Engineer: One valine in a target loop is held by both antibody chains, through its backbone as well as its side chain. The target is a PARP-type domain-containing protein from Planctomycetia, possibly just one domain of it, and the binder is an antibody Fv.

Target: MALIFHGQSTCSICGGILQKTDQIVAFAAFIADKGDPLWRYSDSAMHETCVEEWVFRDEFLARYESAREWFRRVQRQYPTLEALGAALHDGHIEYPEK

Starting binder: VH: DVHLQESGPGLVKPSQSLSLTCYVTGYSITSGGYWTWIRQFPGNKLEWMGYISYYGYINYNPSLKNRISITRDTSKNQFFLKLNSVTAEDTASYYCAAVSSDDYLHLDYWGQGTTLTVSS VL: QIVLTQSPAIMSASPGEKVTLTCSASSTVNSPGVYWYQQKPGSSPKLWIYSASNLASGVPARFSGSGSGTSYSLTISSLEAEDGASYFCHQGMAVPLTFGGGTKLEIK

Predicted starting complex, target first:
């Protein structure tokens, strides 16, 4: 989940300052490939109004929801970070985003 | 080198559908990029029609949403435009284009374009 | 939708003159800003300036771009005969993606 410092942090879409009175949405990191066109928006915050007409809106939200659903499923099966890390290392599960 | 080439019929009758193919060489359409259709009307006005992304997500110009379909065949490395119910107002040069995967959504690679005329 | 307005639609200038083309947006264009395309008759558009101010590969150094927010410009410091073309600005961040109407630069 992205950290937000009102008055300092910026919207990753418009670059404008995130104010306490803004309607803000934040995303956890879910894209690992820095070469991905959407990587810069992973682990970021946005004005809700900026998201509405954003060129990447539907793709980004669908990929984010897919990653979150994967995480919910594996958290039920591997409830500690150690168990999850071992399952990933051993190849029992695969993260859907590179 | 990424290369794009349009292919299509050149002439279509009113009320029929236009179908175009973009042949892509030098880069896999599933490895990255935003595979885009642009048209240019008489008088030079450019209109973005839509794209299909490397992940297979599609985005259309809202003005065309009821008539347009963009699809792809990943095994042939091709993507397609279909525009239904054409009128004389759809007479234009049609380009396929691609976004560089480096940093930003800008159209680095353009096909040579193909002129489509809608006439009886 | 973000409307990009380029004026004038047609501009005439002589070799050696400084030329500035403008692109005004109806609302703020998000980072990285607008792109510029050059198109000669019978050819497809070519990326000329990206992210408001960066020259595409092979673009002569006499070209420059500037601007942010709602106001962008393309400048040719000393016009050459080969610079006669149509120039379009473009934004690729908000749906629908839009182009300006273009400025046709004619060499006297």
């Amino acid at each position: 989940m992205a950290l937000i410092f009102h008055g300092q942090s910026t919207c990753s879409i418009c670059g404008g300052i995130l104010q306490k009175t803004d309607q803000i949405v934040a995303f956890a990191a879910f894209i690992a490939d820095k070469g991905d066109p959407l990587w810069r928006y992973s682990d970021s915050a946005m004005h809700e109004t900026c998201v509405e007409e954003w060129v990447f809106r539907d793709e980004f939200l669908a990929r984010y929801e897919s990653a979150r659903e994967w995480f919910r499923r594996v958290q039920r099966q591997y409830p500690t970070l150690e168990a999850l890390g071992a399952a990933l290392h051993d190849g029992h599960i695969e993260y859907p985003e590179k | 080198d990424v290369h794009l080439q349009e292919s299509g019929p050149g002439l279509v009758k009113p009320s029929q559908s236009l179908s175009l193919t973009c042949y892509v060489t030098g880069y896999s359409i599933t490895s990255g990029g935003y595979w885009t259709w642009i048209r240019q009307f008489p008088g030079n006005k450019l209109e973005w029609m839509g794209y299909i992304s490397y992940y297979g997500y599609i985005n259309y110009n809202p003005s065309l949403k009821n008539r347009i379909s963009i699809t792809r065949d990943t095994s042939k490395n091709q993507f397609f435009l279909k525009l239904n119910s054409v009128t004389a107002e759809d007479t234009a040069s049609y380009y396929c284009a691609a976004v560089s995967s480096d940093d930003y959504l800008h159209l680095d690679y353009w096909g040579q374009g193909t002129t489509l005329t809608v006439s009886s | 939708q973000i409307v990009l307005t380029q004026s004038p639609a047609i501009m005439s200038a002589s070799p050696g003159e400084k030329v500035t083309l403008t692109c005004s947006a109806s609302s703020t264009v998000n980072s990285p800003g607008v792109y510029w395309y050059q198109q000669k008759p019978g050819s497809s558009p070519k990326l000329w300036i990206y992210s408001a101010s960066n020259l595409a590969s092979g673009v002569p150094a006499r070209f420059s771009g500037s601007g942010s927010g709602t106001s962008y410009s393309l400048t040719i410091s000393s016009l050459e005969a080969e610079d006669g073309a149509s120039y379009f600005c473009h934004q690729g961040m908000a749906v629908p993606l839009t182009f300006g109407g273009g400025t046709k630069l004619e060499i006297k």

Analyst: That valine is V55. Target residues have no prefix, while H: and L: mark the heavy and light chains, each numbered sequentially. All structures and binding changes here are computed predictions, not observations.

Engineer: Should I worry that H:G32→R with L:N30→S might wreck binding?

Analyst: No, predicted binding improves greatly. H:G32, in CDR-H1, has no lasting contact, whereas arginine forms a salt bridge with D33 and lies against D36 and P37. L:S30 touches C14 as the asparagine did. A positive charge reaching an acidic loop is the likelier cause, though the changes come together. Both stay in the running best.

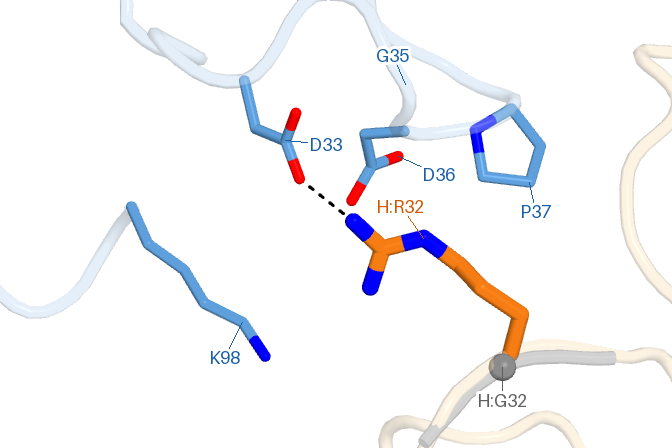
H:G32→R near target D33, D36 and P37, with the old side chain gray, the new one orange and target residues blue. Here and below, any dashes link polar atoms that lie close in one sampled model; only those that persist from model to model count as bonds in the text.

Engineer: Does H:Y55→D with H:D102→W make it bind better?

Analyst: No, it is predicted to bind worse. H:Y55, in CDR-H2, rests against R63 and hydrogen-bonds to E97. Aspartate loses both and puts a negative charge near E59, which probably repels it. H:S53 also loses its hydrogen bond to E59, and H:W102 only grazes G35 and P37.

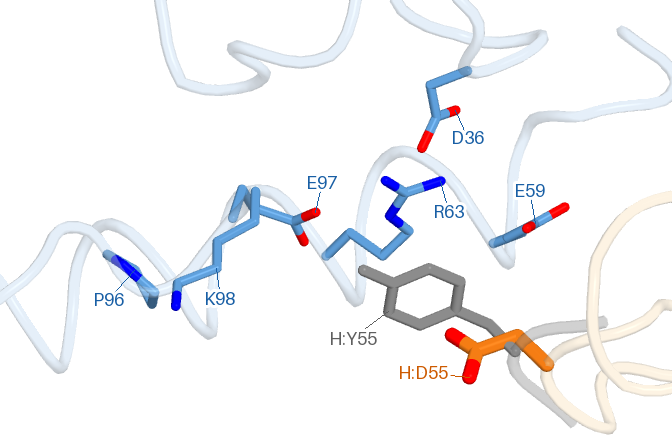
H:Y55→D with target E59, R63 and E97.

Engineer: Does the mutant with H:Y34→V and H:L105→I enhance binding?

Analyst: No, modelled binding drops. H:Y34 spans P37, F56 and E59 and hydrogen-bonds to E59, while valine reaches only F56. H:I105 keeps the leucine's contacts with V55 and F56, so I suspect the missing tyrosine.

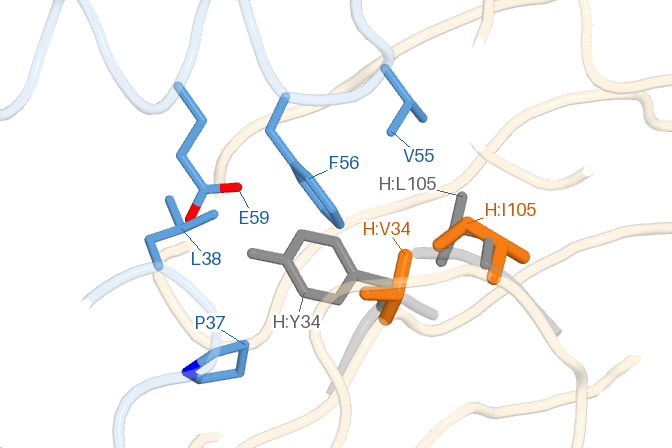
H:Y34→V and H:L105→I with target P37, V55, F56 and E59.

Engineer: Is there a risk that H:R32→N with H:Y51→G hurts binding?

Analyst: Yes, binding is predicted to worsen. Asparagine keeps P37 and hydrogen-bonds to the G35 backbone, but gives up the D33 salt bridge. Glycine removes the hydrogen bond from H:Y51 to the V55 backbone, and H:Y34 loses its E59 bond too. Either change could be responsible.

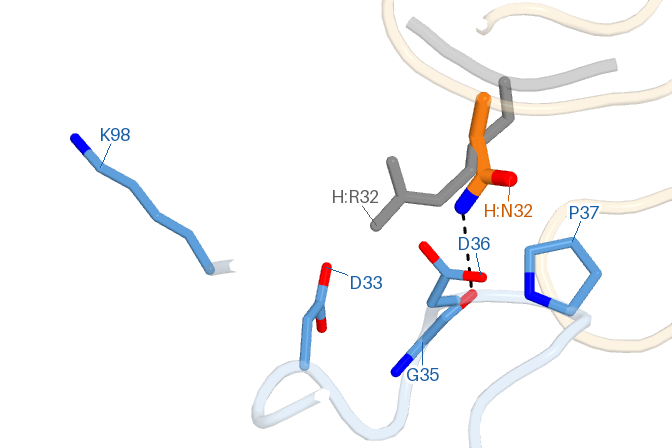
H:R32→N with target D33, G35 and P37.

Engineer: Quick question: do H:L105→Y and L:A94→M improve binding?

Analyst: Yes, predicted binding goes up. In CDR-H3, tyrosine keeps the leucine's F56 contact and trades V55 for a hydrogen bond to Y41. In CDR-L3, alanine only brushes E53, while methionine lies along C50 and E53. Both larger side chains plausibly fill spare room, and both join the running best.

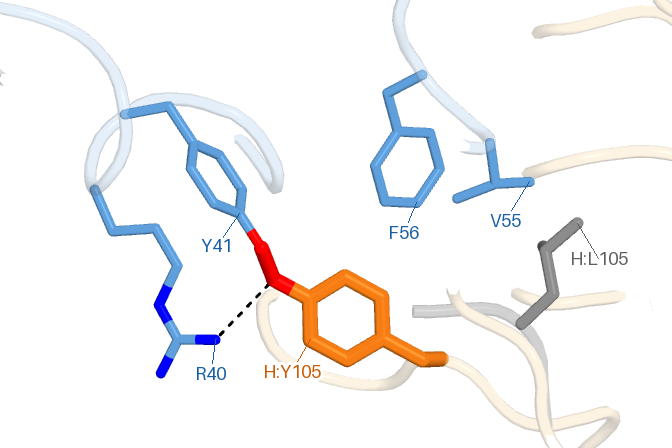
H:L105→Y with target Y41, V55 and F56.

Engineer: Is binding enhanced by H:Y54→E with L:L97→I?

Analyst: No, computed binding falls sharply. H:Y54 hydrogen-bonds to D36 and R63 and covers P37. Glutamate does none of that and sits near the like-charged E59. L:I97 still meets V55 as leucine did, which points toward the heavy-chain change.

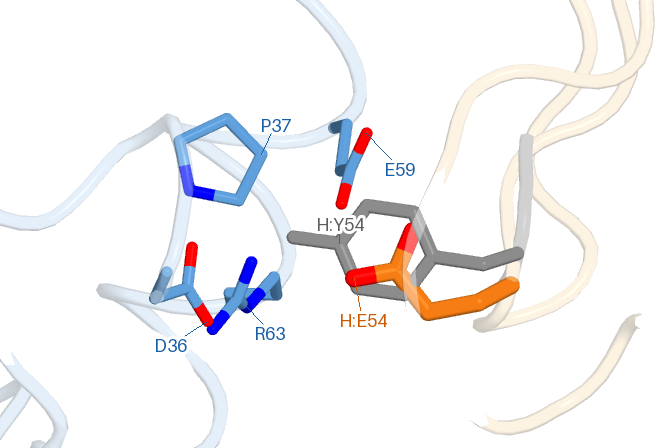
H:Y54→E with target D36, P37, E59 and R63.

Engineer: I'm worried about H:Y55→H with H:D102→T. Should I be?

Analyst: No, the prediction leaves binding about the same. Histidine leans on R63 as tyrosine does, so another flat ring seems adequate. H:D102 touches G35, while threonine only skims P37. With no gain, the running best stays as it is.

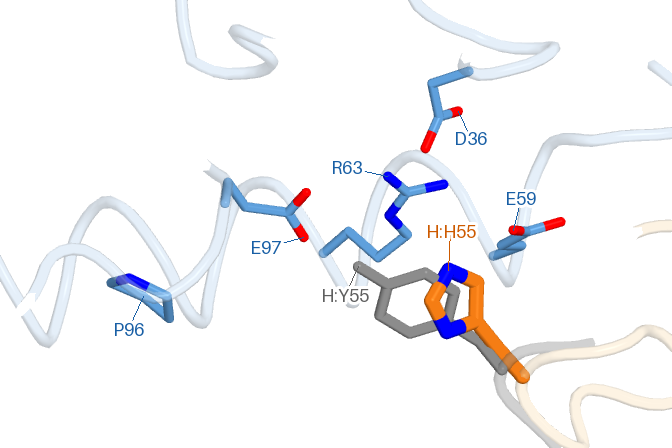
H:Y55→H with target E59, R63 and E97.

Engineer: Does L:G92→R alone make it bind better?

Analyst: No, it is predicted to bind far worse. Glycine and arginine both make only marginal contact with V55, though H:Y105 loses its contact with F56. The contacts don't explain so large a drop. Perhaps a bulky side chain in this part of CDR-L3 disturbs the neighbouring loops.

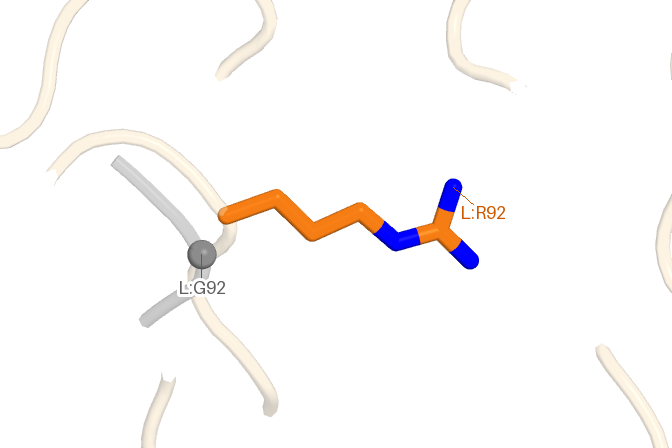
L:G92→R, with no target residue near enough to be drawn.

Engineer: Does the H:Y34→I, H:Y105→F mutant enhance binding?

Analyst: No, it reduces predicted binding. Isoleucine, like valine earlier, keeps F56 but loses P37 and E59. Phenylalanine touches Y41 and F56 but has no hydroxyl to bond with Y41. New contacts from H:Y51 and H:Y104 apparently don't make up the difference.

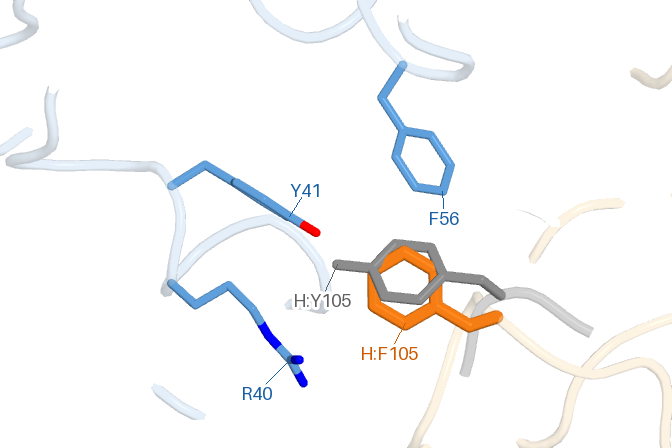
H:Y105→F with target Y41 and F56.

Engineer: Could H:D103→Q with L:V95→R damage binding?

Analyst: Yes, modelled binding weakens. H:D103 has faint contact with R40, and glutamine has no steady partner. L:R95 keeps the backbone hydrogen bond to E53, lies against that residue and gains a salt bridge with D58, but loses the valine's contact with V55. That nonpolar contact may matter more than the charge pair, though neither change is isolated.

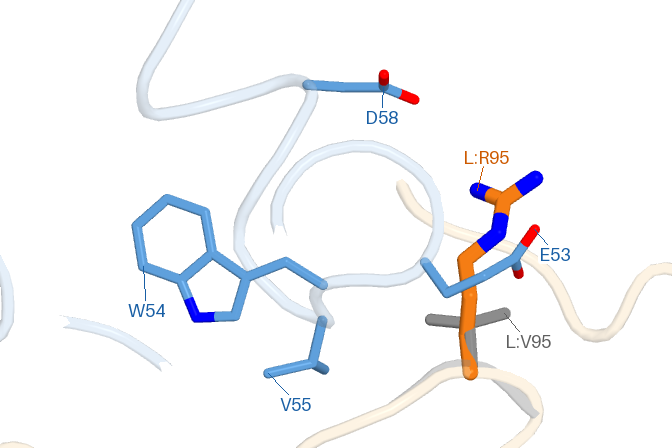
L:V95→R with target E53, V55 and D58.

Engineer: Does binding go up with H:Y57→N?

Analyst: No, the predicted loss is large. The tyrosine, in CDR-H2, lies against the target helix at E59 and A62. Asparagine hydrogen-bonds to D58 instead, the binder shifts, and H:R32 loses its D33 salt bridge. The ring seems to help set the whole binding orientation.

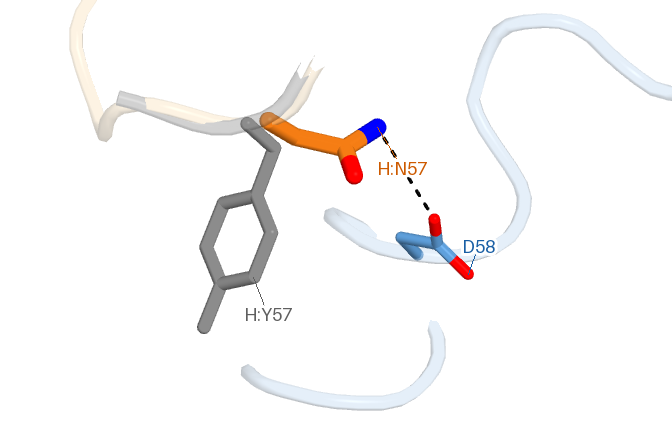
H:Y57→N near target D58, with the old binder overlaid on the new pose.

Engineer: Does the H:D103→G mutant enhance binding?

Analyst: Yes, predicted binding improves. The aspartate hardly reaches R40, whereas glycine makes a backbone hydrogen bond to Y41. H:S53 regains its bond to E59, and H:Y54 settles against D36. Glycine's flexibility may let CDR-H3 fit more closely. This becomes the running best.

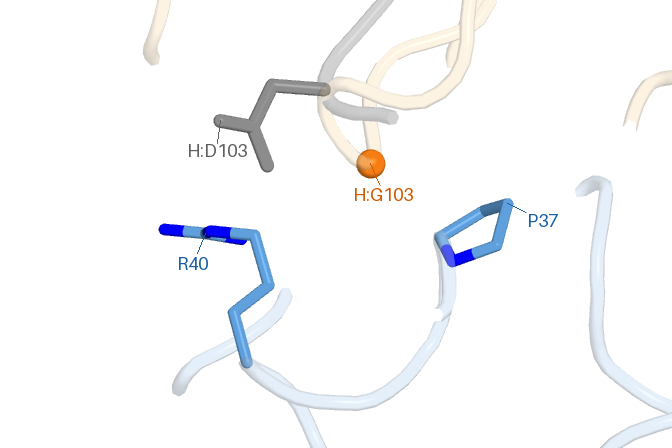
H:D103→G with target P37 and R40.

Engineer: Should H:Y54→H with H:Y104→T worry me?

Analyst: Yes, binding is expected to worsen. Histidine keeps P37 but loses the hydrogen bonds to D36 and R63. H:Y104 lies against R40 and hydrogen-bonds to it, while threonine only grazes R40 and F56. Both replacements probably lack the reach, and I can't divide the cost between them.

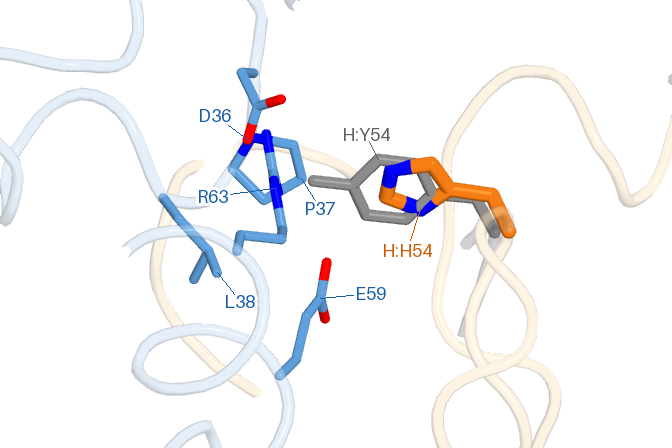
H:Y54→H with target D36, P37 and R63.

Engineer: Do H:Y55→V and L:G92→H make it bind better?

Analyst: No, computed binding is much worse. Valine touches E59 in place of the tyrosine's R63, and H:R32 and H:Y54 stop nestling against D36. L:H92, like the glycine, scarcely meets V55. Arginine there was very costly in the prediction on its own, so crowding is plausible, but the lost ring may contribute.

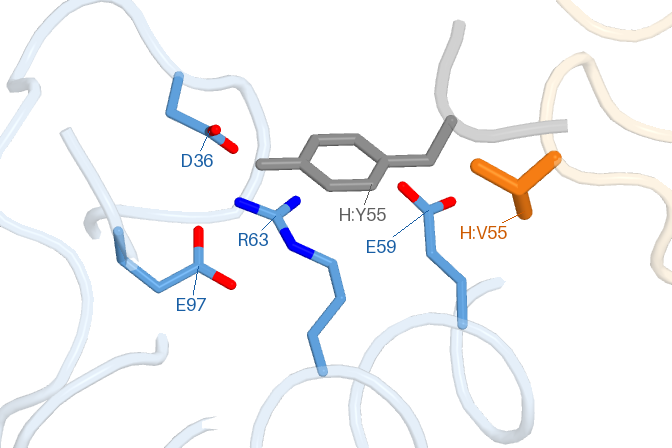
H:Y55→V with target D36, E59 and R63.

Engineer: Is binding enhanced in the mutant with L:M94→R and L:V95→F?

Analyst: No, predicted binding is reduced. Arginine forms a salt bridge with E53 but gives up the methionine's snug fit against C50 and E53. Phenylalanine keeps the backbone bond to E53 and, like the earlier L:R95, loses V55. Close nonpolar fit seems to suit this loop better than added charge.

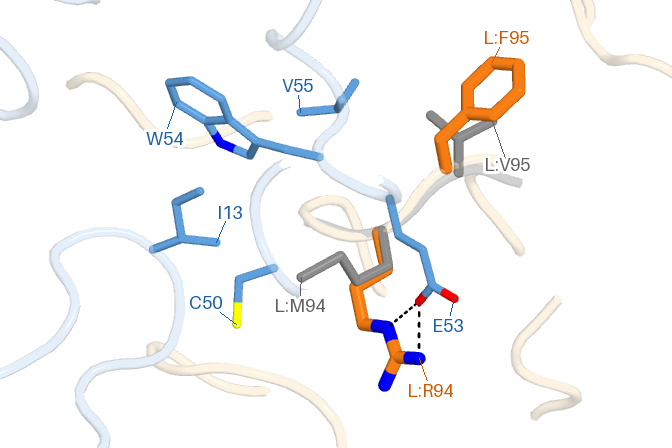
L:V95→F and L:M94→R with target C50, E53 and V55.

Engineer: Might H:Y57→S wreck binding?

Analyst: Yes, predicted binding drops steeply. Serine exchanges the ring's contacts with E59, A62 and R63 for a hydrogen bond to D58. As with asparagine, the binder shifts and H:R32 loses D33, which suggests that a small polar group can't replace the ring on this helix.

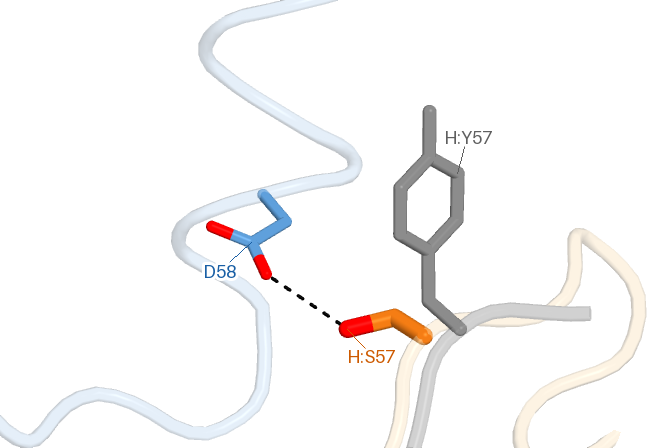
H:Y57→S near target D58, with the old binder overlaid on the new pose.

Engineer: Which design comes out best overall?

Analyst: The one carrying H:G32→R, H:D103→G, H:L105→Y, L:N30→S and L:A94→M. It is predicted to bind far better than the start, with moderate confidence in the modelled interface.

Final binder: VH: DVHLQESGPGLVKPSQSLSLTCYVTGYSITSRGYWTWIRQFPGNKLEWMGYISYYGYINYNPSLKNRISITRDTSKNQFFLKLNSVTAEDTASYYCAAVSSDGYYHLDYWGQGTTLTVSS VL: QIVLTQSPAIMSASPGEKVTLTCSASSTVSSPGVYWYQQKPGSSPKLWIYSASNLASGVPARFSGSGSGTSYSLTISSLEAEDGASYFCHQGMMVPLTFGGGTKLEIK

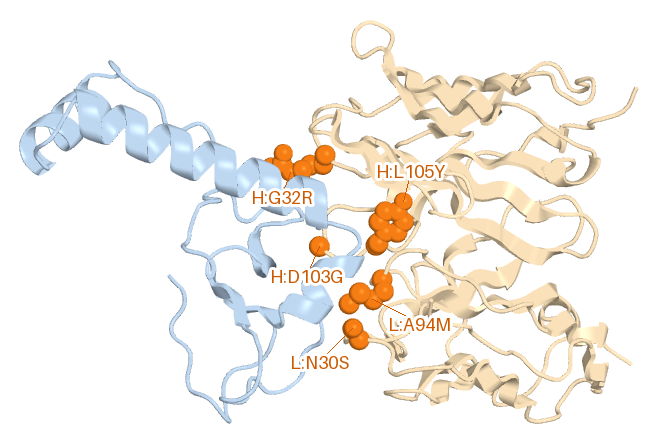
The final complex, with the target pale blue, the binder pale orange and side chains that differ from the start as orange spheres.

Engineer: So what does this target want from a binder?

Analyst: The predictions favor tyrosines along the face running from D36 and P37 to E59 and R63. H:Y34 and H:Y54 combine ring contact with hydrogen bonds, and H:Y57 appears to hold the orientation. Histidine seems tolerable in place of H:Y55. At the edge, H:R32 supplies a positive partner for D33.

Around V55, they favor backbone hydrogen bonds from H:Y51, H:N59 and L:M93, and nonpolar contact from L:V95 and L:L97, with L:M94 covering C50 and E53. In CDR-H3, they favor flexible H:G103 bonding to Y41, H:Y104 against R40, and H:Y105, which in the final design rests on V55 and F56 without its earlier bond to Y41.

They disfavor small polar replacements for H:Y57 and bulk at L:G92. With less certainty, because those changes come in pairs, they also disfavor acidic side chains near E59, shorter side chains at H:Y34, and trading the nonpolar contacts of CDR-L3 for salt bridges.